A Helical Minibinder on a Streptomycetaceae Regulatory Protein

The surface we followed was a patch of beta strands and neighbouring loops on a regulatory protein from Streptomycetaceae. It offered methionine, leucine, valine and alanine side chains, along with some polar groups and exposed backbone. The binder was a 76-residue helical miniprotein. Every structure and binding effect here came from computation, and none was measured.

The target sequence: MAKPFARVDVSESLFMIATLPVPKVKNQETGEVATDRATGAAMYIVNLLETSGGQAQVLKITVAEPGLPEGLAPGMTVRPVKLIASPWANVFGDQVNSGLSYRAEGLELVK

The starting binder: SEEREQLEIIADALELIRRMFENDKANQAQYREDFAIVLNIFRYRLDESSSLSREEREEMQREFQRFAKIFARLLQ

Predicted structure:
Amino acid sequence: MAKPFARVDVSESLFMIATLPVPKVKNQETGEVATDRATGAAMYIVNLLETSGGQAQVLKITVAEPGLPEGLAPGMTVRPVKLIASPWANVFGDQVNSGLSYRAEGLELVK
Amino acid sequence: SEEREQLEIIADALELIRRMFENDKANQAQYREDFAIVLNIFRYRLDESSSLSREEREEMQREFQRFAKIFARLLQ
């Protein structure tokens, strides 16, 4: 299996917008913006504060432009739609850096 | 009020991140960054709030100042 991923259960979490969406940079040196291969839509990074059962973290989530509601502001409660976590790892000298990258189909405002 | 409840949720998250900073030395840079981000949410929501009583606003302002001092210590 070359590209593992997990579907994230969000049913017991509360999410708030932490930072406003910014374009995802594909190449830092050129400033090239990442796009969805299937649709060509610009991809954005948005940070969410997730809280759940005595835990809190900031998640950096990639979302294509059509999945972003208008009028987002910090602190607004949202729910990520079809949240996917993908592991990554890089070797840098004699060290391994690893983590999770997150992607969602969209964000829904929660009232 | 709903605005007060939201500020309290954010404050609880700041306390949790502070504790993780203290208890997980290997990841302190990440926790410091997360703390800064969440502190900014607190400030933004407090500044934008419209339904807090005078007493609630004064209390939340004191809470913000307390967390700002904590953040200054995390930078050391």

At the outset, the binder's first helix ran past target Met16, Leu49 and the stretch from Gly54 to Ala56. Its second helix covered target Ala18, Leu49, Val58 and the loop around Pro74. A script made substitutions in the best design so far, which I'll call the parent.

We began with I10Y and A13R, in the first helix, where Ile10 had touched target Met16 and Ala13 had touched target Leu49. Probably, the pair left the binder holding the target far less tightly. No reliable pose emerged. A long, charged arginine may have fitted poorly against leucine, though the tyrosine could also have contributed.

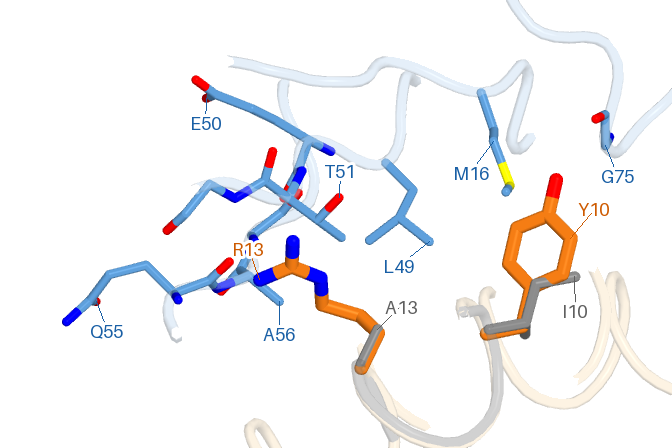
A13R and I10Y laid onto the parent's pose near target Met16, Leu49 and Thr51, with old side chains gray, new ones orange and target residues blue. These views use one predicted model apiece and draw its polar contacts as dashes; the text counts only contacts that most of the models share.

Next came I9F and N27G. Ile9 had rested on target Met16, while Asn27, in the second helix, had no lasting contact. With the parent as the baseline, the pair raised predicted affinity and was carried forward. Phe9 reached target Leu14 and Thr51 as well as Met16, and Gly27 stayed out of contact. Elsewhere, binder Ile17 met target Ala56, binder Met20 met target Gln55, and binder Asp34 gained a hydrogen bond to the backbone of target Val58. The ring plausibly covered more nonpolar surface, but neither substitution was tested alone.

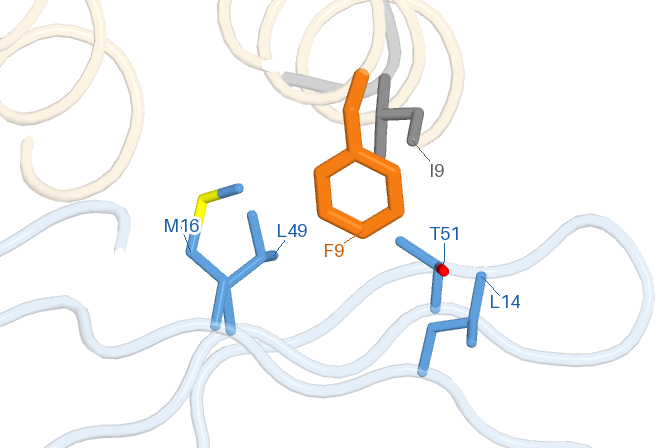
I9F with target Leu14, Met16, Leu49 and Thr51.

D34G removed the second-helix side chain that lay against target Val58 and bonded to its backbone. It was worth a look, because it severely impaired predicted binding. The model could not place this variant with confidence. Glycine offers no side chain for either interaction, and it may also have loosened the helix.

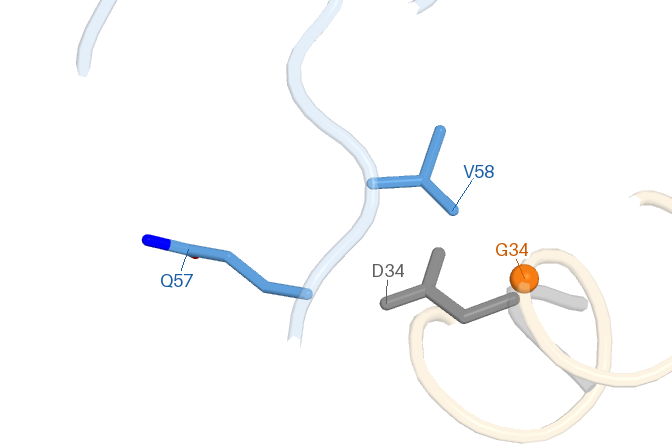
D34G with target Gln57 and Val58.

A13T and R19P changed the alanine facing target Leu49 and a first-helix arginine with no regular partner on the target. Probably, they left the binder attached far more weakly. The pose was again uncertain. Proline tends to break helices and threonine branches close to the backbone, so either could have been responsible.

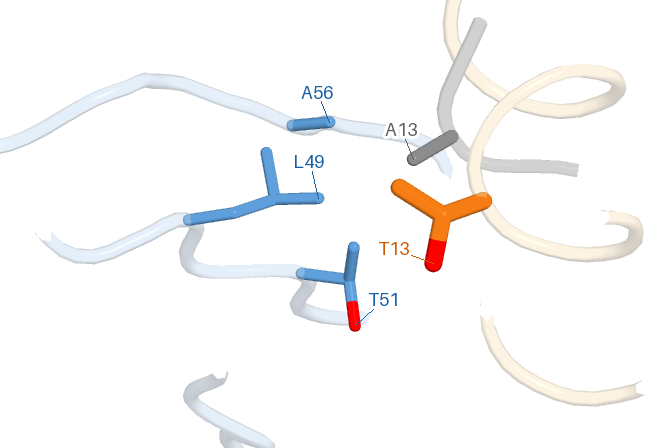
A13T with target Leu49, Thr51 and Ala56.

D34L put leucine in place of the aspartate bonded to target Val58. Against the parent, it lowered predicted affinity sharply, and no dependable complex was modelled. Leucine's side chain cannot form hydrogen bonds and apparently offered nothing in compensation, even beside a valine.

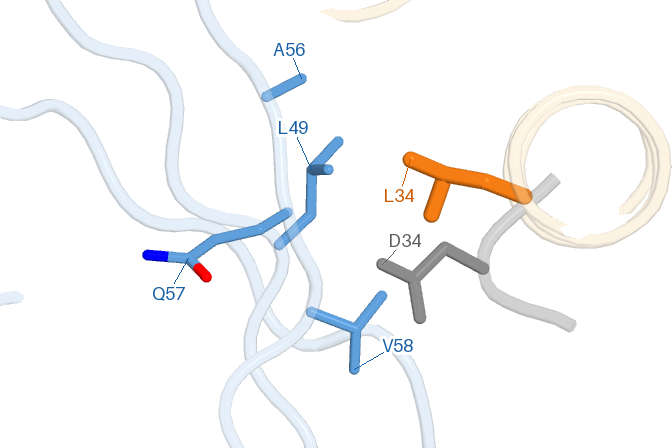
D34L with target Leu49, Ala56, Gln57 and Val58.

F9R and A13Y replaced the ring spanning target Leu14, Met16 and Thr51, and the alanine over target Leu49. The pair was worth a look, because it greatly impaired computed binding. No convincing pose was found. Charge on a greasy patch and bulk in a close gap were both plausible causes.

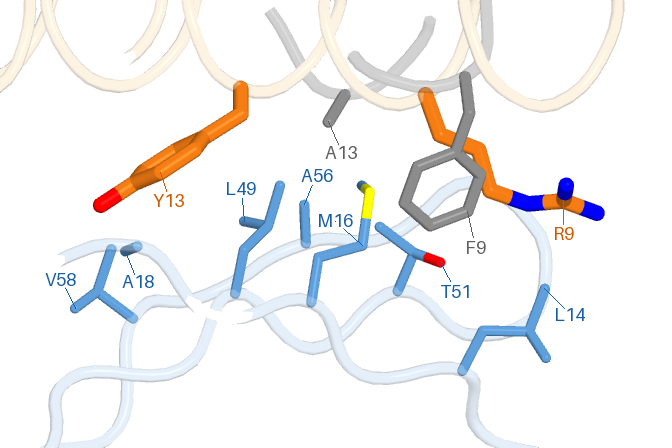
A13Y and F9R with target Leu14, Met16, Leu49 and Thr51.

I17L exchanged a first-helix isoleucine, in contact with target Ala56, for its isomer. Probably, it left the binder gripping the target more tightly, and it became the parent. Leu17 touched the same alanine, so the contacts didn't explain the gain. Leucine's greater preference for helices may have helped.

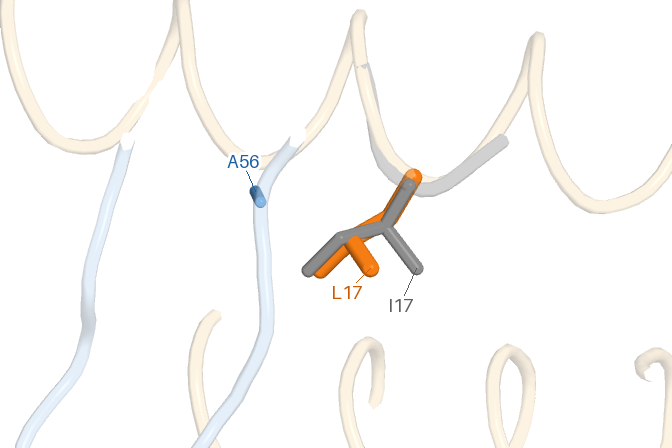
I17L with target Ala56.

L17F then enlarged that same residue beside target Ala56. Relative to the new parent, it lowered predicted affinity. Phe17 reached target Leu49 and Gln57 too, but binder Ile41 lost its contact with Leu49. The ring may have gained its reach by disturbing the fit of the other helix.

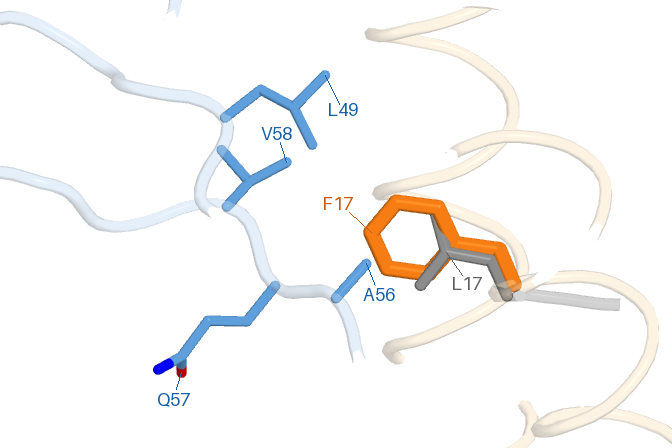
L17F with target Leu49, Ala56, Gln57 and Val58.

I37M altered a second-helix residue that leaned on target Val58. It was worth a look, because it impaired predicted binding. Met37 still touched Val58, and binder Leu16 and Arg45 picked up target Thr51 and Pro74, respectively. However, the binder's Asp34 hydrogen bond disappeared, and its Ile41 left target Leu49 and Pro74. The longer, more flexible chain may have shifted the helix.

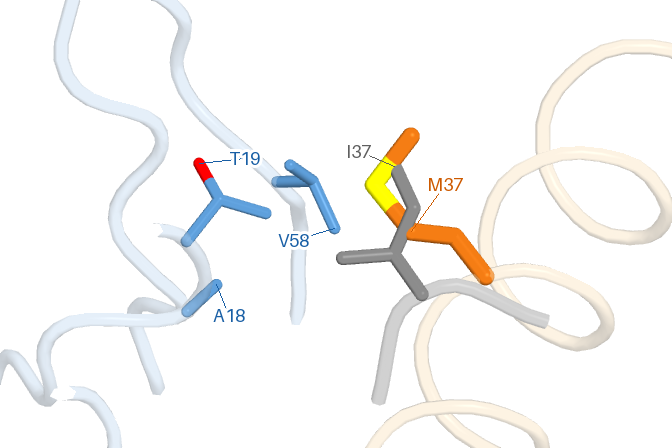
I37M with target Ala18, Thr19 and Val58.

D34S and Y44L changed the aspartate at target Val58 and a second-helix tyrosine lying on target Pro74. Probably, they left the binder clinging far less tightly. Ser34 only grazed Val58, and Leu44 had no persistent contact. Binder Ile41 also lost target Leu49 and Pro74, and binder Arg45 lost target Gly75. Shortening both side chains seemed to weaken the second helix's hold at both ends.

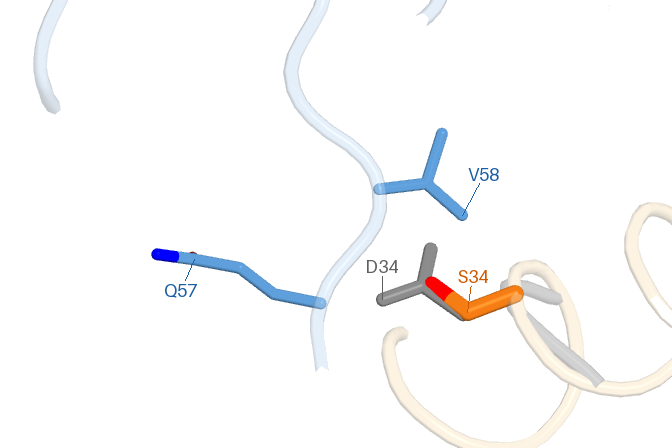
D34S with target Gln57 and Val58.

A13V and I41Q replaced the alanine at target Leu49 and the isoleucine among target Ala18, Leu49 and Pro74. Taking the parent as the baseline, they lowered computed affinity. Val13 just brushed Leu49, Thr51 and Ala56, while Gln41 kept only Ala18. Some peripheral contacts appeared, but binder Ile37 and Tyr44 lost their partners. Either branching at 13 or a polar amide on a nonpolar patch might explain it.

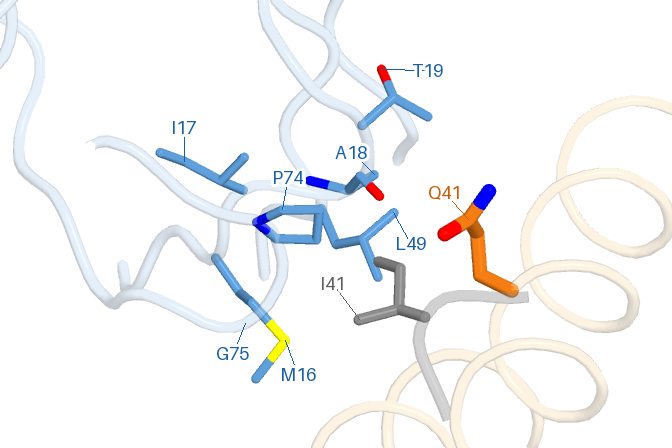
I41Q with target Met16, Ala18, Leu49 and Pro74.

M20Q and I41L changed a first-helix methionine touching target Gln55 and Ala56, and again the isoleucine at target Ala18, Leu49 and Pro74. They were worth a look, because they improved predicted binding, and both were kept. Gln20 stayed against Gln55 and formed a hydrogen bond to the backbone of Ala56. Leu41 traded Leu49 for target Met16 while retaining Ala18 and Pro74. An amide suits exposed backbone and leucine suits a nonpolar patch, so either or both may have helped.

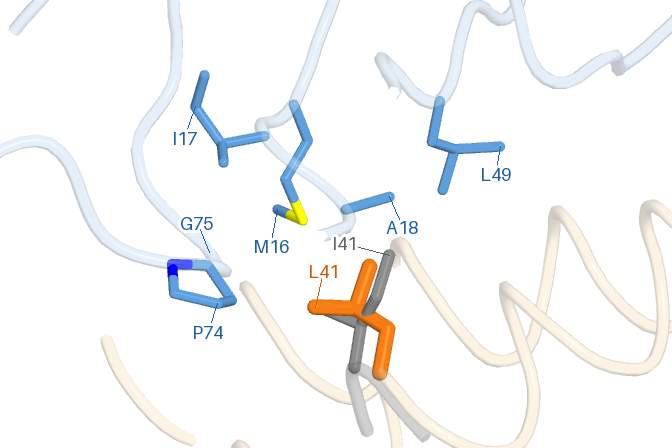
I41L with target Met16, Ala18, Leu49 and Pro74.

A13F, on its own, swapped the methyl group over target Leu49 for a ring. Probably, it left the binder holding on far less tightly. Phe13 spread across target Leu49 to Thr51 and Ala56 to Val58. Despite some other new contacts, binder Phe9 lost target Leu49, binder Leu16 lost target Gln55, and the Asp34 hydrogen bond broke. The ring likely acted as a wedge, so touching more of the target did not mean fitting it better.

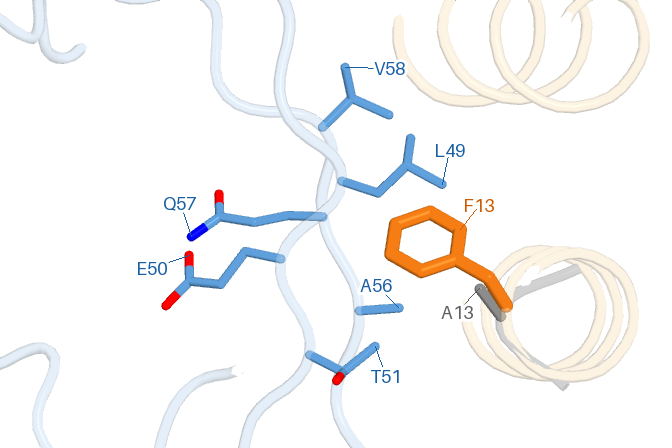
A13F with target Leu49, Glu50, Thr51, Ala56, Gln57 and Val58.

D34R and Y44F replaced the aspartate bonded to target Val58 and the tyrosine on target Pro74. Compared with the parent, they cut predicted affinity steeply. Arg34 touched target Gln57 and Val58 without the hydrogen bond, and Phe44 stayed on Pro74. The charge reversal was the likelier cause, although losing the tyrosine's hydroxyl could not be excluded.

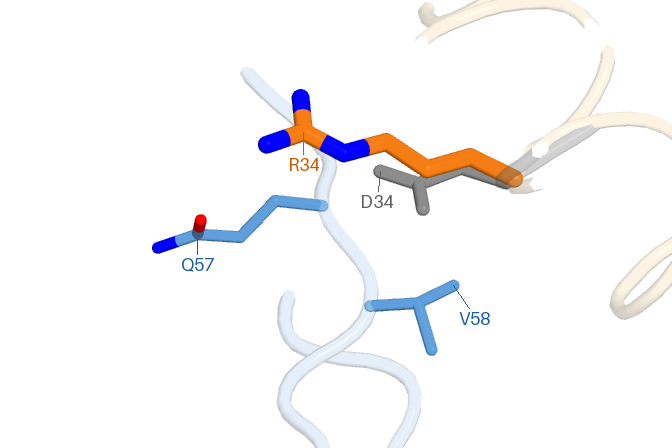
D34R with target Gln57 and Val58.

L17E and D34T changed the binder's leucine at target Ala56 and its aspartate at target Val58. They were worth a look, because they badly impaired modelled binding. Glu17 merely skimmed target Ala56 to Val58, Thr34 touched Val58 without the hydrogen bond, and binder Gln20 lost target Gln55. A charge in place of nonpolar contact may have compounded the missing bond.

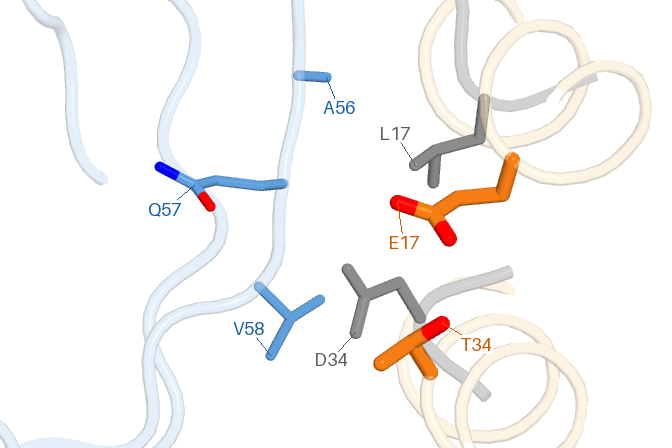
D34T and L17E with target Ala56, Gln57 and Val58.

D34Y offered an aromatic replacement for the aspartate bonded to target Val58. Probably, it left the binder holding the target about as tightly, and the parent was retained. Tyr34 lay against target Gln57 and Val58 with no backbone hydrogen bond. That bond therefore seemed replaceable, perhaps by a broad ring, which none of the other substitutions here had supplied.

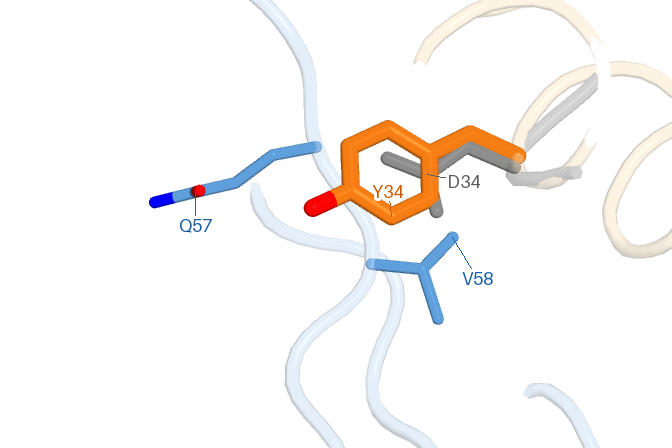
D34Y with target Gln57 and Val58.

A13S added a hydroxyl to the alanine facing target Leu49. With the parent as the baseline, predicted affinity stayed about level, and the substitution was not adopted. Ser13 kept the Leu49 contact, suggesting that small size mattered more here than strict hydrophobicity.

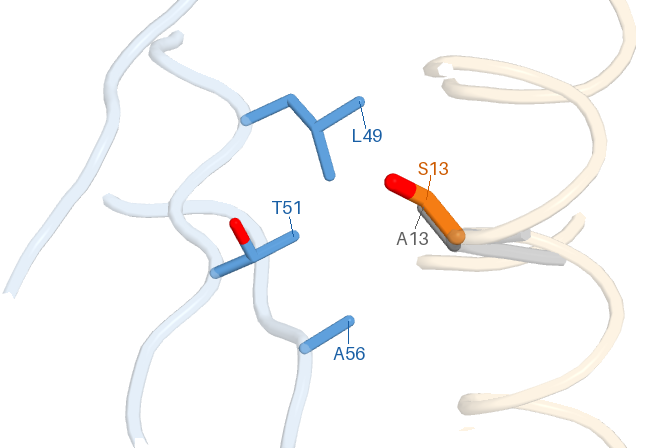
A13S with target Leu49, Thr51 and Ala56.

The best design overall carried I9F, N27G, I17L, M20Q and I41L. Its predicted binding was far better than the start's, and its interface was modelled with confidence.

Its sequence: SEEREQLEFIADALELLRRQFENDKAGQAQYREDFAIVLNLFRYRLDESSSLSREEREEMQREFQRFAKIFARLLQ

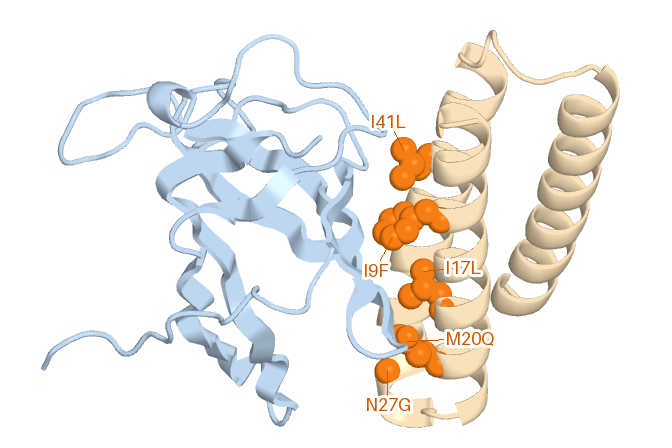
The whole final complex, with the target pale blue, the binder pale orange and side chains that differ from the start as orange spheres.

So what did this target want? On the binder's first helix, the predictions favored a small residue at 13, alanine or serine, over target Leu49, and leucine at 17 against target Ala56. They also favored Phe9 across target Leu14, Met16, Leu49 and Thr51, and Gln20 bonding to the Ala56 backbone, though each arrived with another substitution. Binder Gln6 and Ile10 added cover on target Met16, and binder Leu16 lay along target Gly54 to Ala56.

On the second helix, the predictions favored aspartate or tyrosine at 34 and isoleucine at 37, both against target Val58. The best design also had nonpolar Val38 over target Leu49, Leu41 among target Met16, Ala18 and Pro74, and Tyr44 and Arg45 on the Pro74 and Gly75 loop.

The predictions argued against bulk at 13, phenylalanine at 17, methionine at 37, and glycine or leucine at 34. More tentatively, from paired substitutions, they disfavored charges at 9, 13 and 17, glutamine at 41, serine, threonine or arginine at 34, and proline within the first helix. Above all, they favored side chains that fitted without displacing the contacts around them.